Q: How does a nanobody hold a site where aromatic and aliphatic side chains lie among charged groups and the polar backbone of a strand? Covering nonpolar surface is generally favorable, but polar groups that lose their water need new partners. The target here is a bacterial DUF4440 domain-containing protein.

Target sequence: MSARDFINAYETALGTQNWASVAPLISEQAIVIFSNGALHAGKDAVRTAYERNFQAIQNETYQISNVRWLSETADSASYVFEFHWSGFIEGQPASGSGRGTTVLAREGNHWRLVGEHLGPKT

Starting nanobody: EVQLVESGGGLVQPGGSLTLSCAASGFSIIFYAMAWYRQAPGKKRELVAGIYADGRTNYMDSVKGRFTISRDNAKNSVYLQMNSLRAEDTAVYYCAAELEYYPGRRRWGQGTLVTVSS

Computed backbone of the complex, before any changes:
């Protein structure tokens, strides 16, 4: 699988709202920063944070668009993107969009997320 | 109805203490970062203290060591313990809730007035 195939796999995995589907795409050393600035270091902390989000938003959809690759080598890649999400929070429709940066590394035969920073568009 | 309701404000002498409470209804705070902001007359609203969903806290420099933010998810409530109060702490204090993962609109309470005066 190429680094470029990661985006579709990640989008699909997040759509399941199931950590078992997401876990293979996340490095043990991953650092993820949520849009409010909360930093989660290491796969265990990332799991807890993602599972909290899966519980907070019912029937969530997540789409990645407008991808711009900053680097792509045999062992690492990074890109900037826009995202749009929708779902239900406390029974009420909710949606939004933002921007992010994702850093990937090749670990054996797999591309895995080692870094991600989400935030607002404006 | 979704609400954040602050209480516990009042008049206190310099050096005194107050505990502010914020009760949330119509939604669960367990998925939110919670915070206290304050606004003095003629000034912009400023972050005083924040507490993430996982319990990690942050404080503005001028209140570190004097104020403590806490959350009680079972009671759906957030607190601000304010010690060693100074005249400069006089303001309306607001409770706020914000989702962590995605950028979104912050929910605000109505505010509670704290006056520190001799």
């Amino acid at each position: 699988m190429s680094a470029r195939d990661f985006i579709n796999a990640y989008e699909t995995a997040l759509g399941t709202q199931n950590w078992a589907s997401v876990a293979p795409l996340i490095s043990e050393q991953a650092i993820v920063i949520f849009s409010n600035g909360a930093l989660h270091a290491g796969k265990d902390a990332v799991r807890t944070a993602y599972e909290r989000n899966f519980q907070a938003i019912q029937n969530e959809t997540y789409q990645i668009s407008n991808v711009r690759w900053l680097s792509e080598t045999a062992d690492s890649a990074s890109y900037v993107f826009e995202f749009h999400w929708s779902g239900f929070i406390e029974g009420q429709p909710a949606s939004g969009s933002g921007r992010g940066t994702t850093v990937l590394a090749r670990e054996g035969n797999h591309w895995r997320l080692v870094g991600e920073h989400l935030g607002p568009k404006t | 109805e979704v609400q954040l309701v602050e209480s516990g404000g009042g008049l206190v002498q310099p050096g005194g203490s107050l505990t502010l409470s914020c009760a949330a209804s119509g939604f669960s705070i367990i998925f939110y970062a919670m915070a206290w902001y304050r606004q003095a007359p003629g000034k912009k609203r400023e972050l005083v203290a924040g507490i993430y969903a996982d319990g990690r806290t942050n404080y503005m420099d001028s209140v570190k060591g004097r104020f403590t933010i806490s959350r009680d998810n079972a009671k759906n409530s957030v607190y601000l313990q304010m010690n060693s109060l100074r005249a400069e702490d006089t303001a309306v204090y607001y409770c706020a809730a914000e989702l962590e993962y995605y950028p979104g609109r912050r929910r605000w309470g109505q505010g509670t007035l704290v006056t520190v005066s001799s």

A: A ranked series of variants lets us weigh those demands. Each design is compared with the baseline, the best one up to that point. The structures and binding effects are all computed, so treat them as plausible estimates rather than measurements. Residues are numbered sequentially along each chain, without an antibody numbering scheme.

Q: Would phenylalanine in place of Arg105, in CDR3, strengthen the binder's grip?

A: Yes, it strengthens predicted binding and becomes the baseline. Arginine has no consistent partner, whereas phenylalanine lies against the target's Ile89 and Ala94. The binder's Leu99 also gains contact with target Ile57 and Trp85, and its Glu100 gains a hydrogen bond to target Asn36. The ring probably suits this nonpolar patch better than a flexible, charged chain.

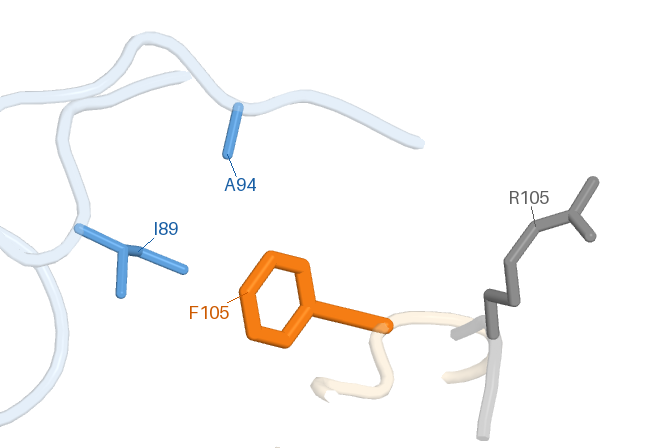
Phenylalanine (orange) in place of binder Arg105 (gray), with target Ile89 and Ala94 in blue. The close-ups each come from a single predicted structure, whose polar contacts are dashed; the discussion ignores those that don't recur across predictions.

Q: Tell me whether phenylalanine in place of Tyr101, also in CDR3, gains or loses affinity.

A: Neither; predicted affinity is about the same, so tyrosine stays. Both rings sit among target Phe34, Tyr50, Asn53 and Leu118, and the backbone keeps its hydrogen bonds to target Ser35. The hydroxyl appears to add little.

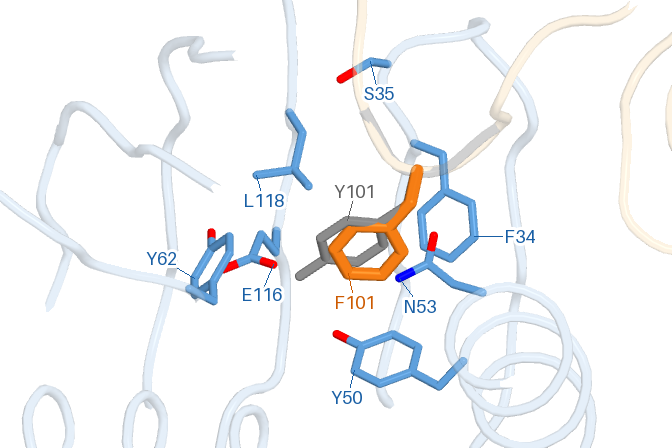
Phenylalanine in place of binder Tyr101, with target Phe34, Ser35, Tyr50, Asn53 and Leu118.

Q: Where does valine in place of Pro103 land relative to the baseline?

A: On par in predicted binding, and proline is retained. This CDR3 proline touches target Ser35, Phe83, Gly119 and Pro120, while valine keeps only Ser35 and Pro120. Neither the extra contacts nor proline's rigid ring seems essential.

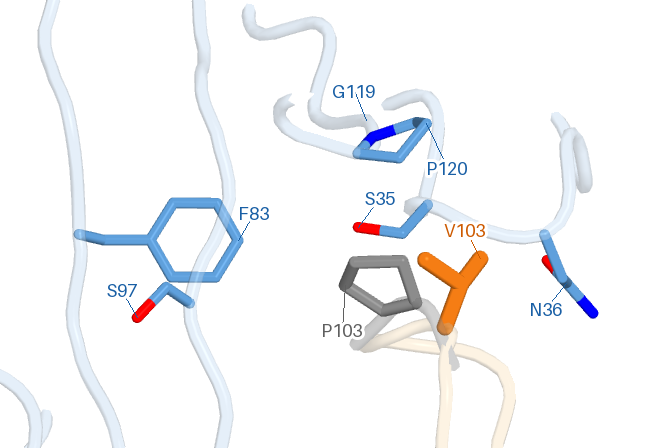
Valine in place of binder Pro103, with target Ser35, Phe83, Gly119 and Pro120.

Q: Label arginine in place of Tyr102, in CDR3, as a gain, a loss or neutral for binding.

A: Neutral, as modelled, so the baseline stands. Tyrosine rests against target Ile57, Glu60, Tyr62, Phe83 and Trp85 and hydrogen bonds to Glu60. Arginine keeps Ile57, Tyr62 and Trp85 and forms a salt bridge with Glu60. That pairing may offset the loss of Phe83 and of some neighboring hydrogen bonding to target Ser35 and Asn36.

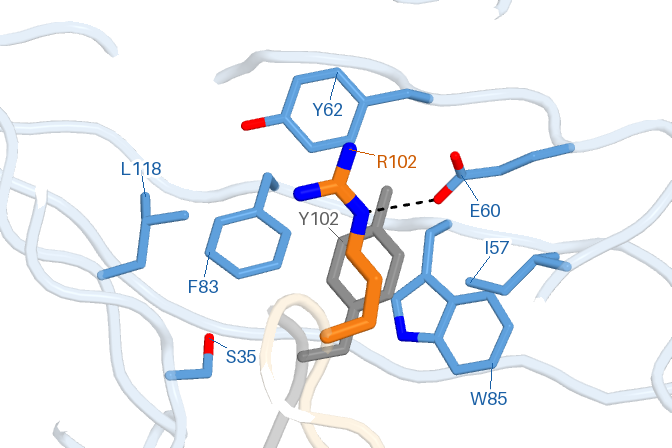
Arginine in place of binder Tyr102, with target Ile57, Glu60, Tyr62, Phe83 and Trp85.

Q: If we put alanine in place of Tyr32, in CDR1, should we expect improvement?

A: No, expect a decline; the mutation is dropped. Tyrosine hydrogen bonds to target Glu90, while alanine makes no lasting contact. The binder's Phe27 shifts from target Glu90 to Ile89, and CDR3 loses a hydrogen bond to target Asn36 and contact with Gly119. A methyl group is probably too small to support this part of the interface.

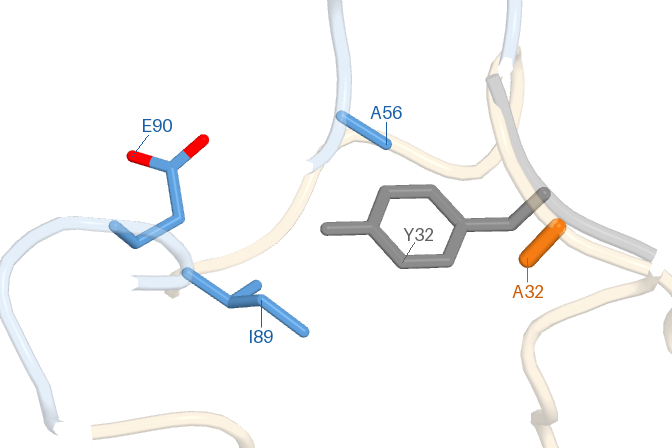
Alanine in place of binder Tyr32, with target Ala56, Ile89 and Glu90.

Q: I'm deciding whether to order leucine in place of Glu100, in CDR3. Does it bind better or worse than the baseline?

A: Far worse by prediction, so glutamate stays. Glu100 touches target Phe34 and Asn36, pairs its backbone with those of target Ser35 and Asn36, and also hydrogen bonds to Asn36 through its side chain. The leucine design cannot be placed reliably on the target, so there are no new contacts to compare. A purely nonpolar side chain may be ill suited to this polar spot.

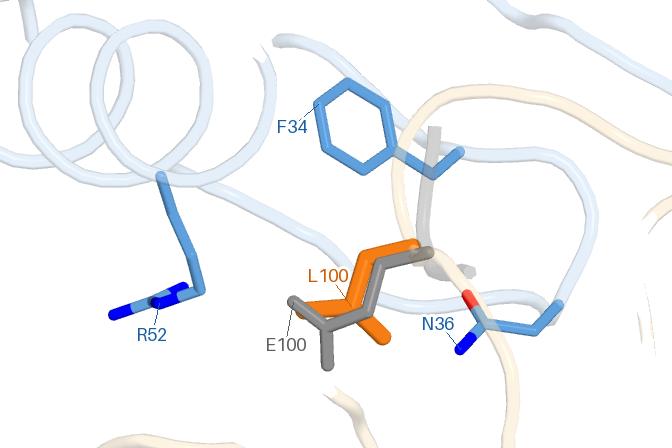
Leucine in place of binder Glu100, with target Phe34, Asn36 and Arg52.

Q: Would isoleucine in place of Tyr102 strengthen the grip?

A: No, it greatly weakens the predicted grip and is set aside. Isoleucine lacks both the ring that lies among the target's aromatics and the hydroxyl that reaches target Glu60. However, no trustworthy binding arrangement emerges, so the cause remains uncertain.

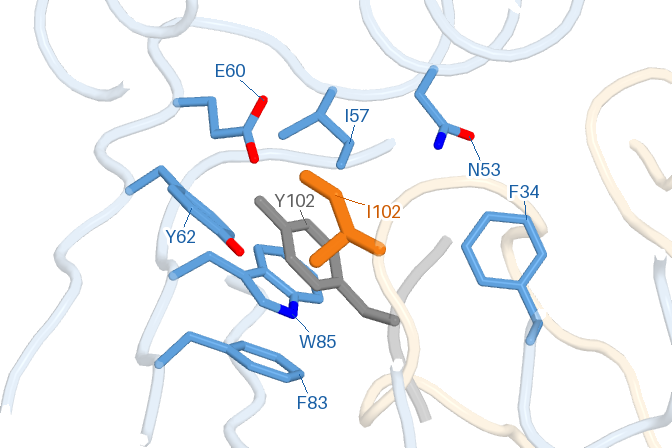
Isoleucine in place of binder Tyr102, with target Ile57, Glu60, Tyr62, Phe83 and Trp85.

Q: Does isoleucine in place of Arg56, in CDR2, gain or lose affinity?

A: Neither; computed affinity is essentially unchanged, and arginine remains. It donates a hydrogen bond to the backbone of target Leu39, while isoleucine finds no stable partner. That bond seems to be worth little, perhaps because water can replace it.

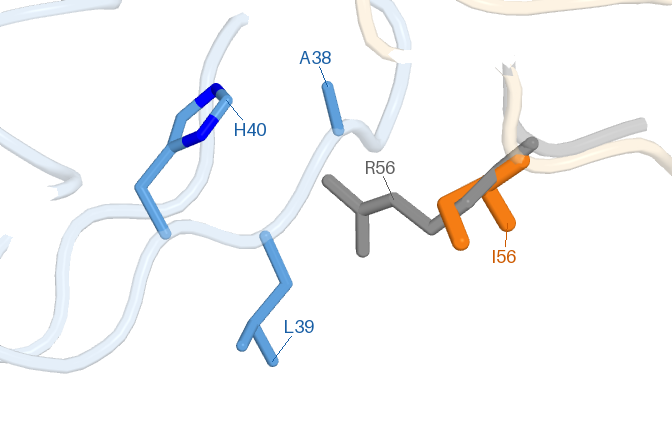
Isoleucine in place of binder Arg56, with target Ala38, Leu39 and His40.

Q: Where does phenylalanine in place of Tyr32 land against the baseline?

A: Above it in predicted binding, so Phe32 joins Phe105 in the baseline. The hydrogen bond to target Glu90 gives way to nonpolar contact with target Ala56 and Ile89. Elsewhere, binder Tyr101 gains a hydrogen bond to target Tyr10, and binder Pro103 loses touch with target Gly119. Together with the alanine result, this suggests that the ring is the useful part, and that it settles better without its hydroxyl.

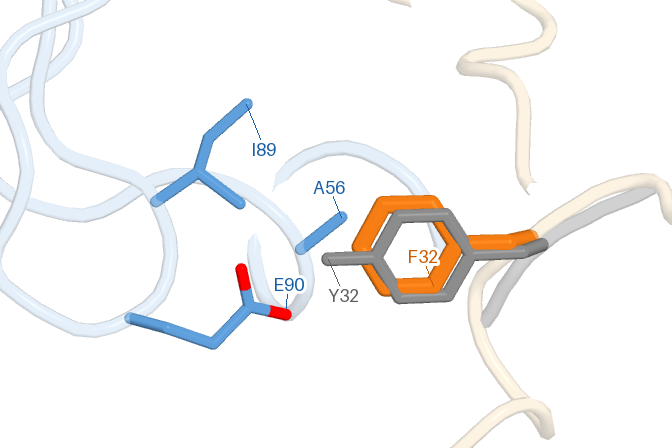
Phenylalanine in place of binder Tyr32, with target Ala56, Ile89 and Glu90.

Q: On this baseline, is isoleucine in place of Tyr102 a gain, a loss or neutral?

A: A predicted loss, so tyrosine stays. This time the contacts can be read: isoleucine keeps target Ile57, Phe83 and Trp85 but gives up Glu60 and Tyr62. Binder Tyr101 also loses its bond to target Tyr10, which hints that isoleucine's shape disturbs the loop's fit.

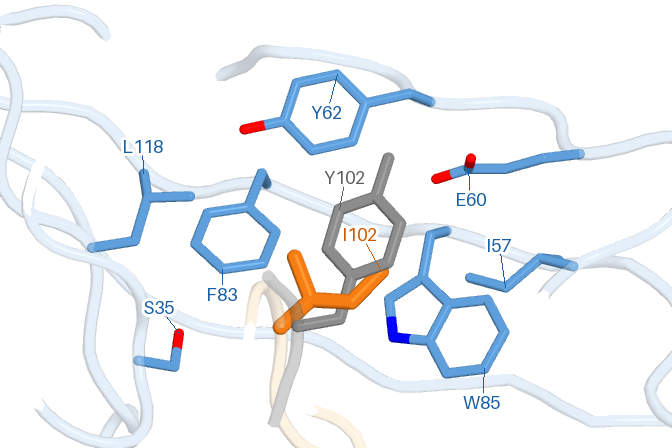
Isoleucine in place of Tyr102 in the Phe32 binder, with target Ile57, Glu60, Tyr62, Phe83 and Trp85.

Q: With valine in place of Tyr102, should we expect the binder to improve?

A: No, expect no meaningful change, and the baseline holds. Valine touches target Tyr62, Phe83 and Trp85 while giving up Ile57 and Glu60, and binder Tyr101 picks up contact with Tyr62. Neither a ring nor a bond to Glu60 therefore seems required. Tyrosine, arginine and valine all reach Tyr62 whereas isoleucine does not, which may be the relevant difference.

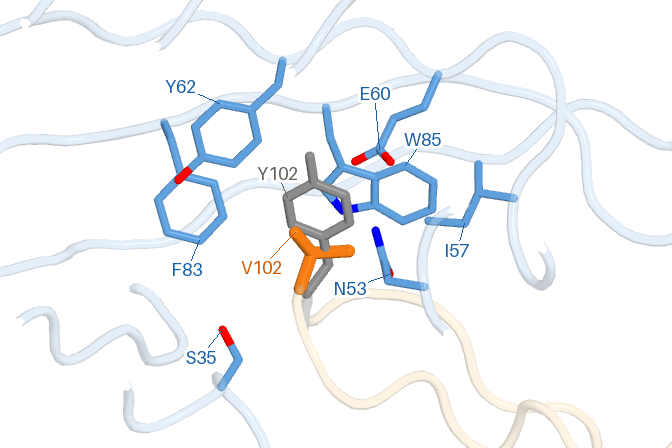
Valine in place of binder Tyr102, with target Ile57, Glu60, Tyr62, Phe83 and Trp85.

Q: Suppose I order aspartate in place of Ala53, in CDR2. Is binding better or worse?

A: Worse; predicted binding drops sharply, and alanine is kept. Alanine sits against Arg52 on a target helix. Aspartate keeps that contact and adds a salt bridge, but hydrogen bonds disappear between binder Glu100 and target Asn36, and between binder Tyr101 and target Tyr10. Stripping water from a carboxylate and fitting it here may cost more than the charge pair returns.

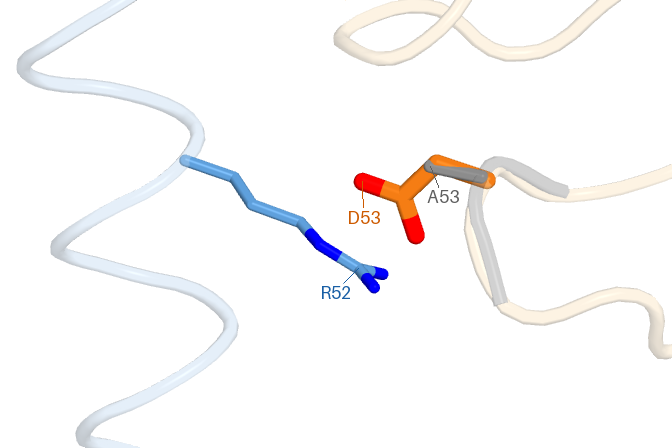
Aspartate in place of binder Ala53, with target Arg52.

Q: Would methionine in place of Tyr101 tighten the binder's hold?

A: Yes, it strengthens modelled binding, and Met101 is carried forward. Tyrosine's hydrogen bonds to target Tyr10 and Glu116 go, but methionine keeps the contacts with target Phe34, Tyr50, Asn53 and Leu118, along with the backbone bonds to Ser35. Binder Tyr102 now reaches Leu118 too. Since simply removing the hydroxyl is neutral on an earlier baseline, the benefit may come from a flexible thioether fitting this pocket better than a rigid ring.

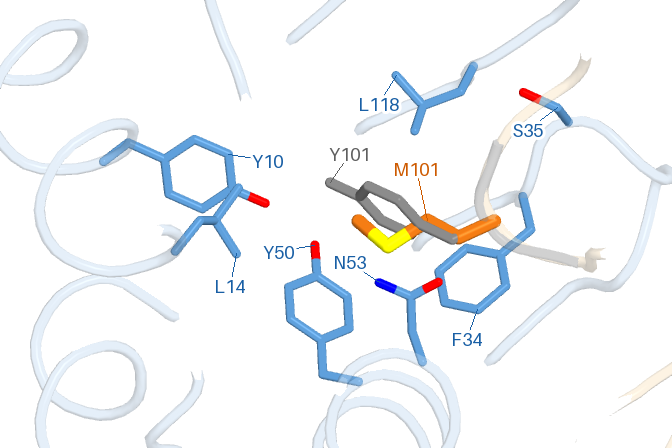
Methionine in place of binder Tyr101, with target Tyr10, Phe34, Tyr50, Asn53 and Leu118.

Q: Tell me whether tyrosine in place of Leu99, in CDR3, gains or loses affinity.

A: It loses a great deal of predicted affinity, so leucine stays. Leucine nestles against target Ile57, Trp85 and Ile89. Tyrosine gives up Trp85, touches target Ala56 and hydrogen bonds to target Asn53. Although binder Phe105 gains target Ala94, binder Phe32 loses Ala56, and binder Glu100 loses its side-chain bond to target Asn36 and the salt bridge it makes with target Arg52 in this baseline. The larger ring probably crowds its neighbors.

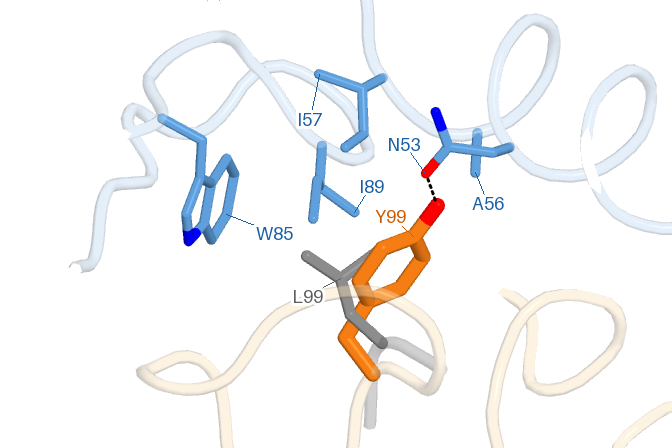
Tyrosine in place of binder Leu99, with target Asn53, Ala56, Ile57, Trp85 and Ile89.

Q: Where does leucine in place of Phe31, in CDR1, fall relative to the baseline?

A: Level with it in the predictions, and phenylalanine remains. Both side chains lie along the target helix at Arg52, Gln55 and Ala56, so an aromatic ring appears unnecessary there.

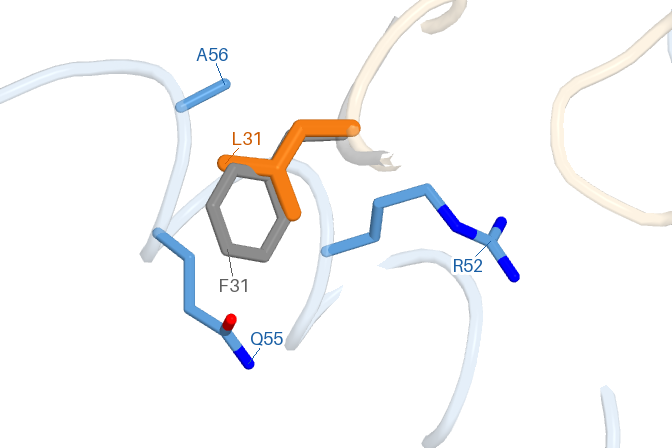
Leucine in place of binder Phe31, with target Arg52, Gln55 and Ala56.

Q: How would you label asparagine in place of Phe31: gain, loss or neutral?

A: Neutral for predicted binding, leaving the baseline as it is. Asparagine still touches target Arg52 and Ala56, and trades packing against Gln55 for a hydrogen bond to it. Binder Glu100 loses its salt bridge to Arg52, which is either compensated or of modest value. This binder position seems to accept polar and nonpolar side chains alike.

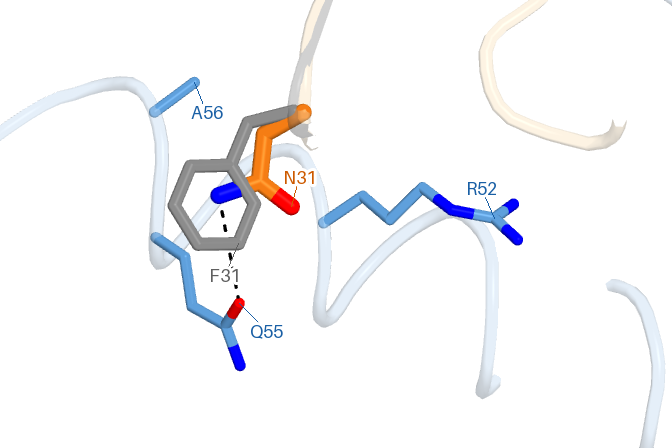
Asparagine in place of binder Phe31, with target Arg52, Gln55 and Ala56.

Q: If we introduce threonine in place of Glu100, should we expect improvement?

A: No, expect a decline, so glutamate is retained. Threonine preserves the backbone pairing with target Ser35 and Asn36 and touches target Phe34 and Asn36. It lacks glutamate's side-chain hydrogen bond to Asn36 and its salt bridge to target Arg52. Other designs lose one or the other without a net penalty, so glutamate's advantage may lie in its combination of reach, charge and hydrogen bonding.

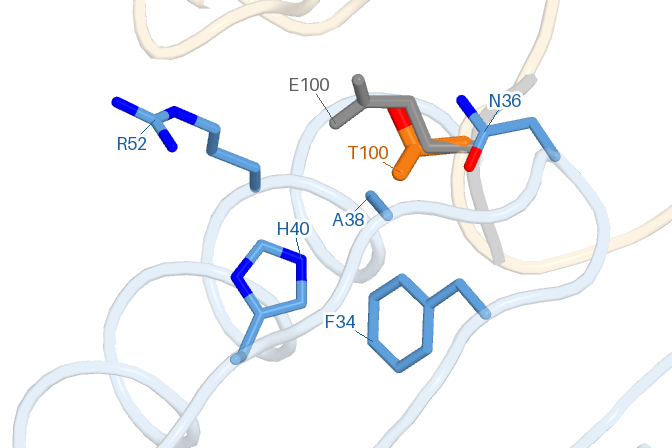
Threonine in place of binder Glu100, with target Phe34, Asn36 and Arg52.

Q: Which design ranks best overall?

A: The one with phenylalanine in place of Arg105, phenylalanine in place of Tyr32 and methionine in place of Tyr101. Its predicted binding is far better than the starting nanobody's, and its interface is modelled with confidence.

Its sequence is: EVQLVESGGGLVQPGGSLTLSCAASGFSIIFFAMAWYRQAPGKKRELVAGIYADGRTNYMDSVKGRFTISRDNAKNSVYLQMNSLRAEDTAVYYCAAELEMYPGFRRWGQGTLVTVSS

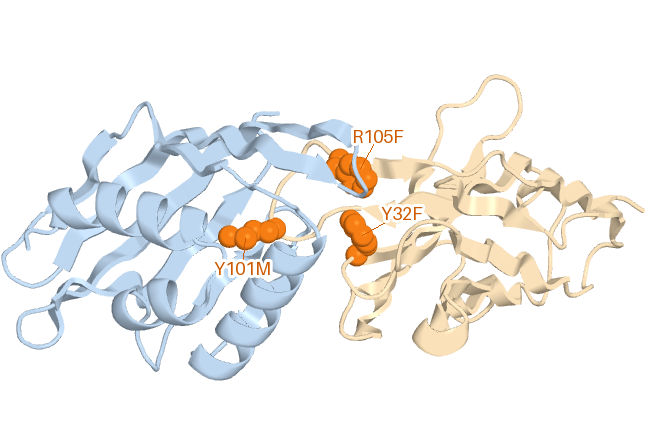
The final complex, with the target pale blue, the binder pale orange, and binder side chains Phe32, Met101 and Phe105 as orange spheres.

Q: What does this target want from a binder?

A: The predictions favor a CDR3 that combines backbone hydrogen bonding with well-fitted nonpolar side chains. Binder positions 100 and 101 pair with the target backbone around Ser35 and Asn36. Glutamate is preferred at 100, where it reaches target Asn36 and Arg52, and methionine at 101, among target Phe34, Tyr50 and Leu118. The binder's Leu99 and Phe105, with Phe32 from CDR1, cover the target's nonpolar surface at Ala56, Ile57, Trp85 and Ile89.

Binder position 102 faces target Tyr62, Phe83 and Trp85 and seems sensitive to shape: tyrosine, arginine and valine fare similarly, while isoleucine falls behind. Binder positions 31, 56 and 103 tolerate the mutations considered.

On the binder, the predictions argue against shrinking 32 to alanine, enlarging 99 to tyrosine, putting leucine or threonine at 100, or putting aspartate at 53. They do not reward a new hydrogen bond or salt bridge that comes at the expense of the surrounding fit.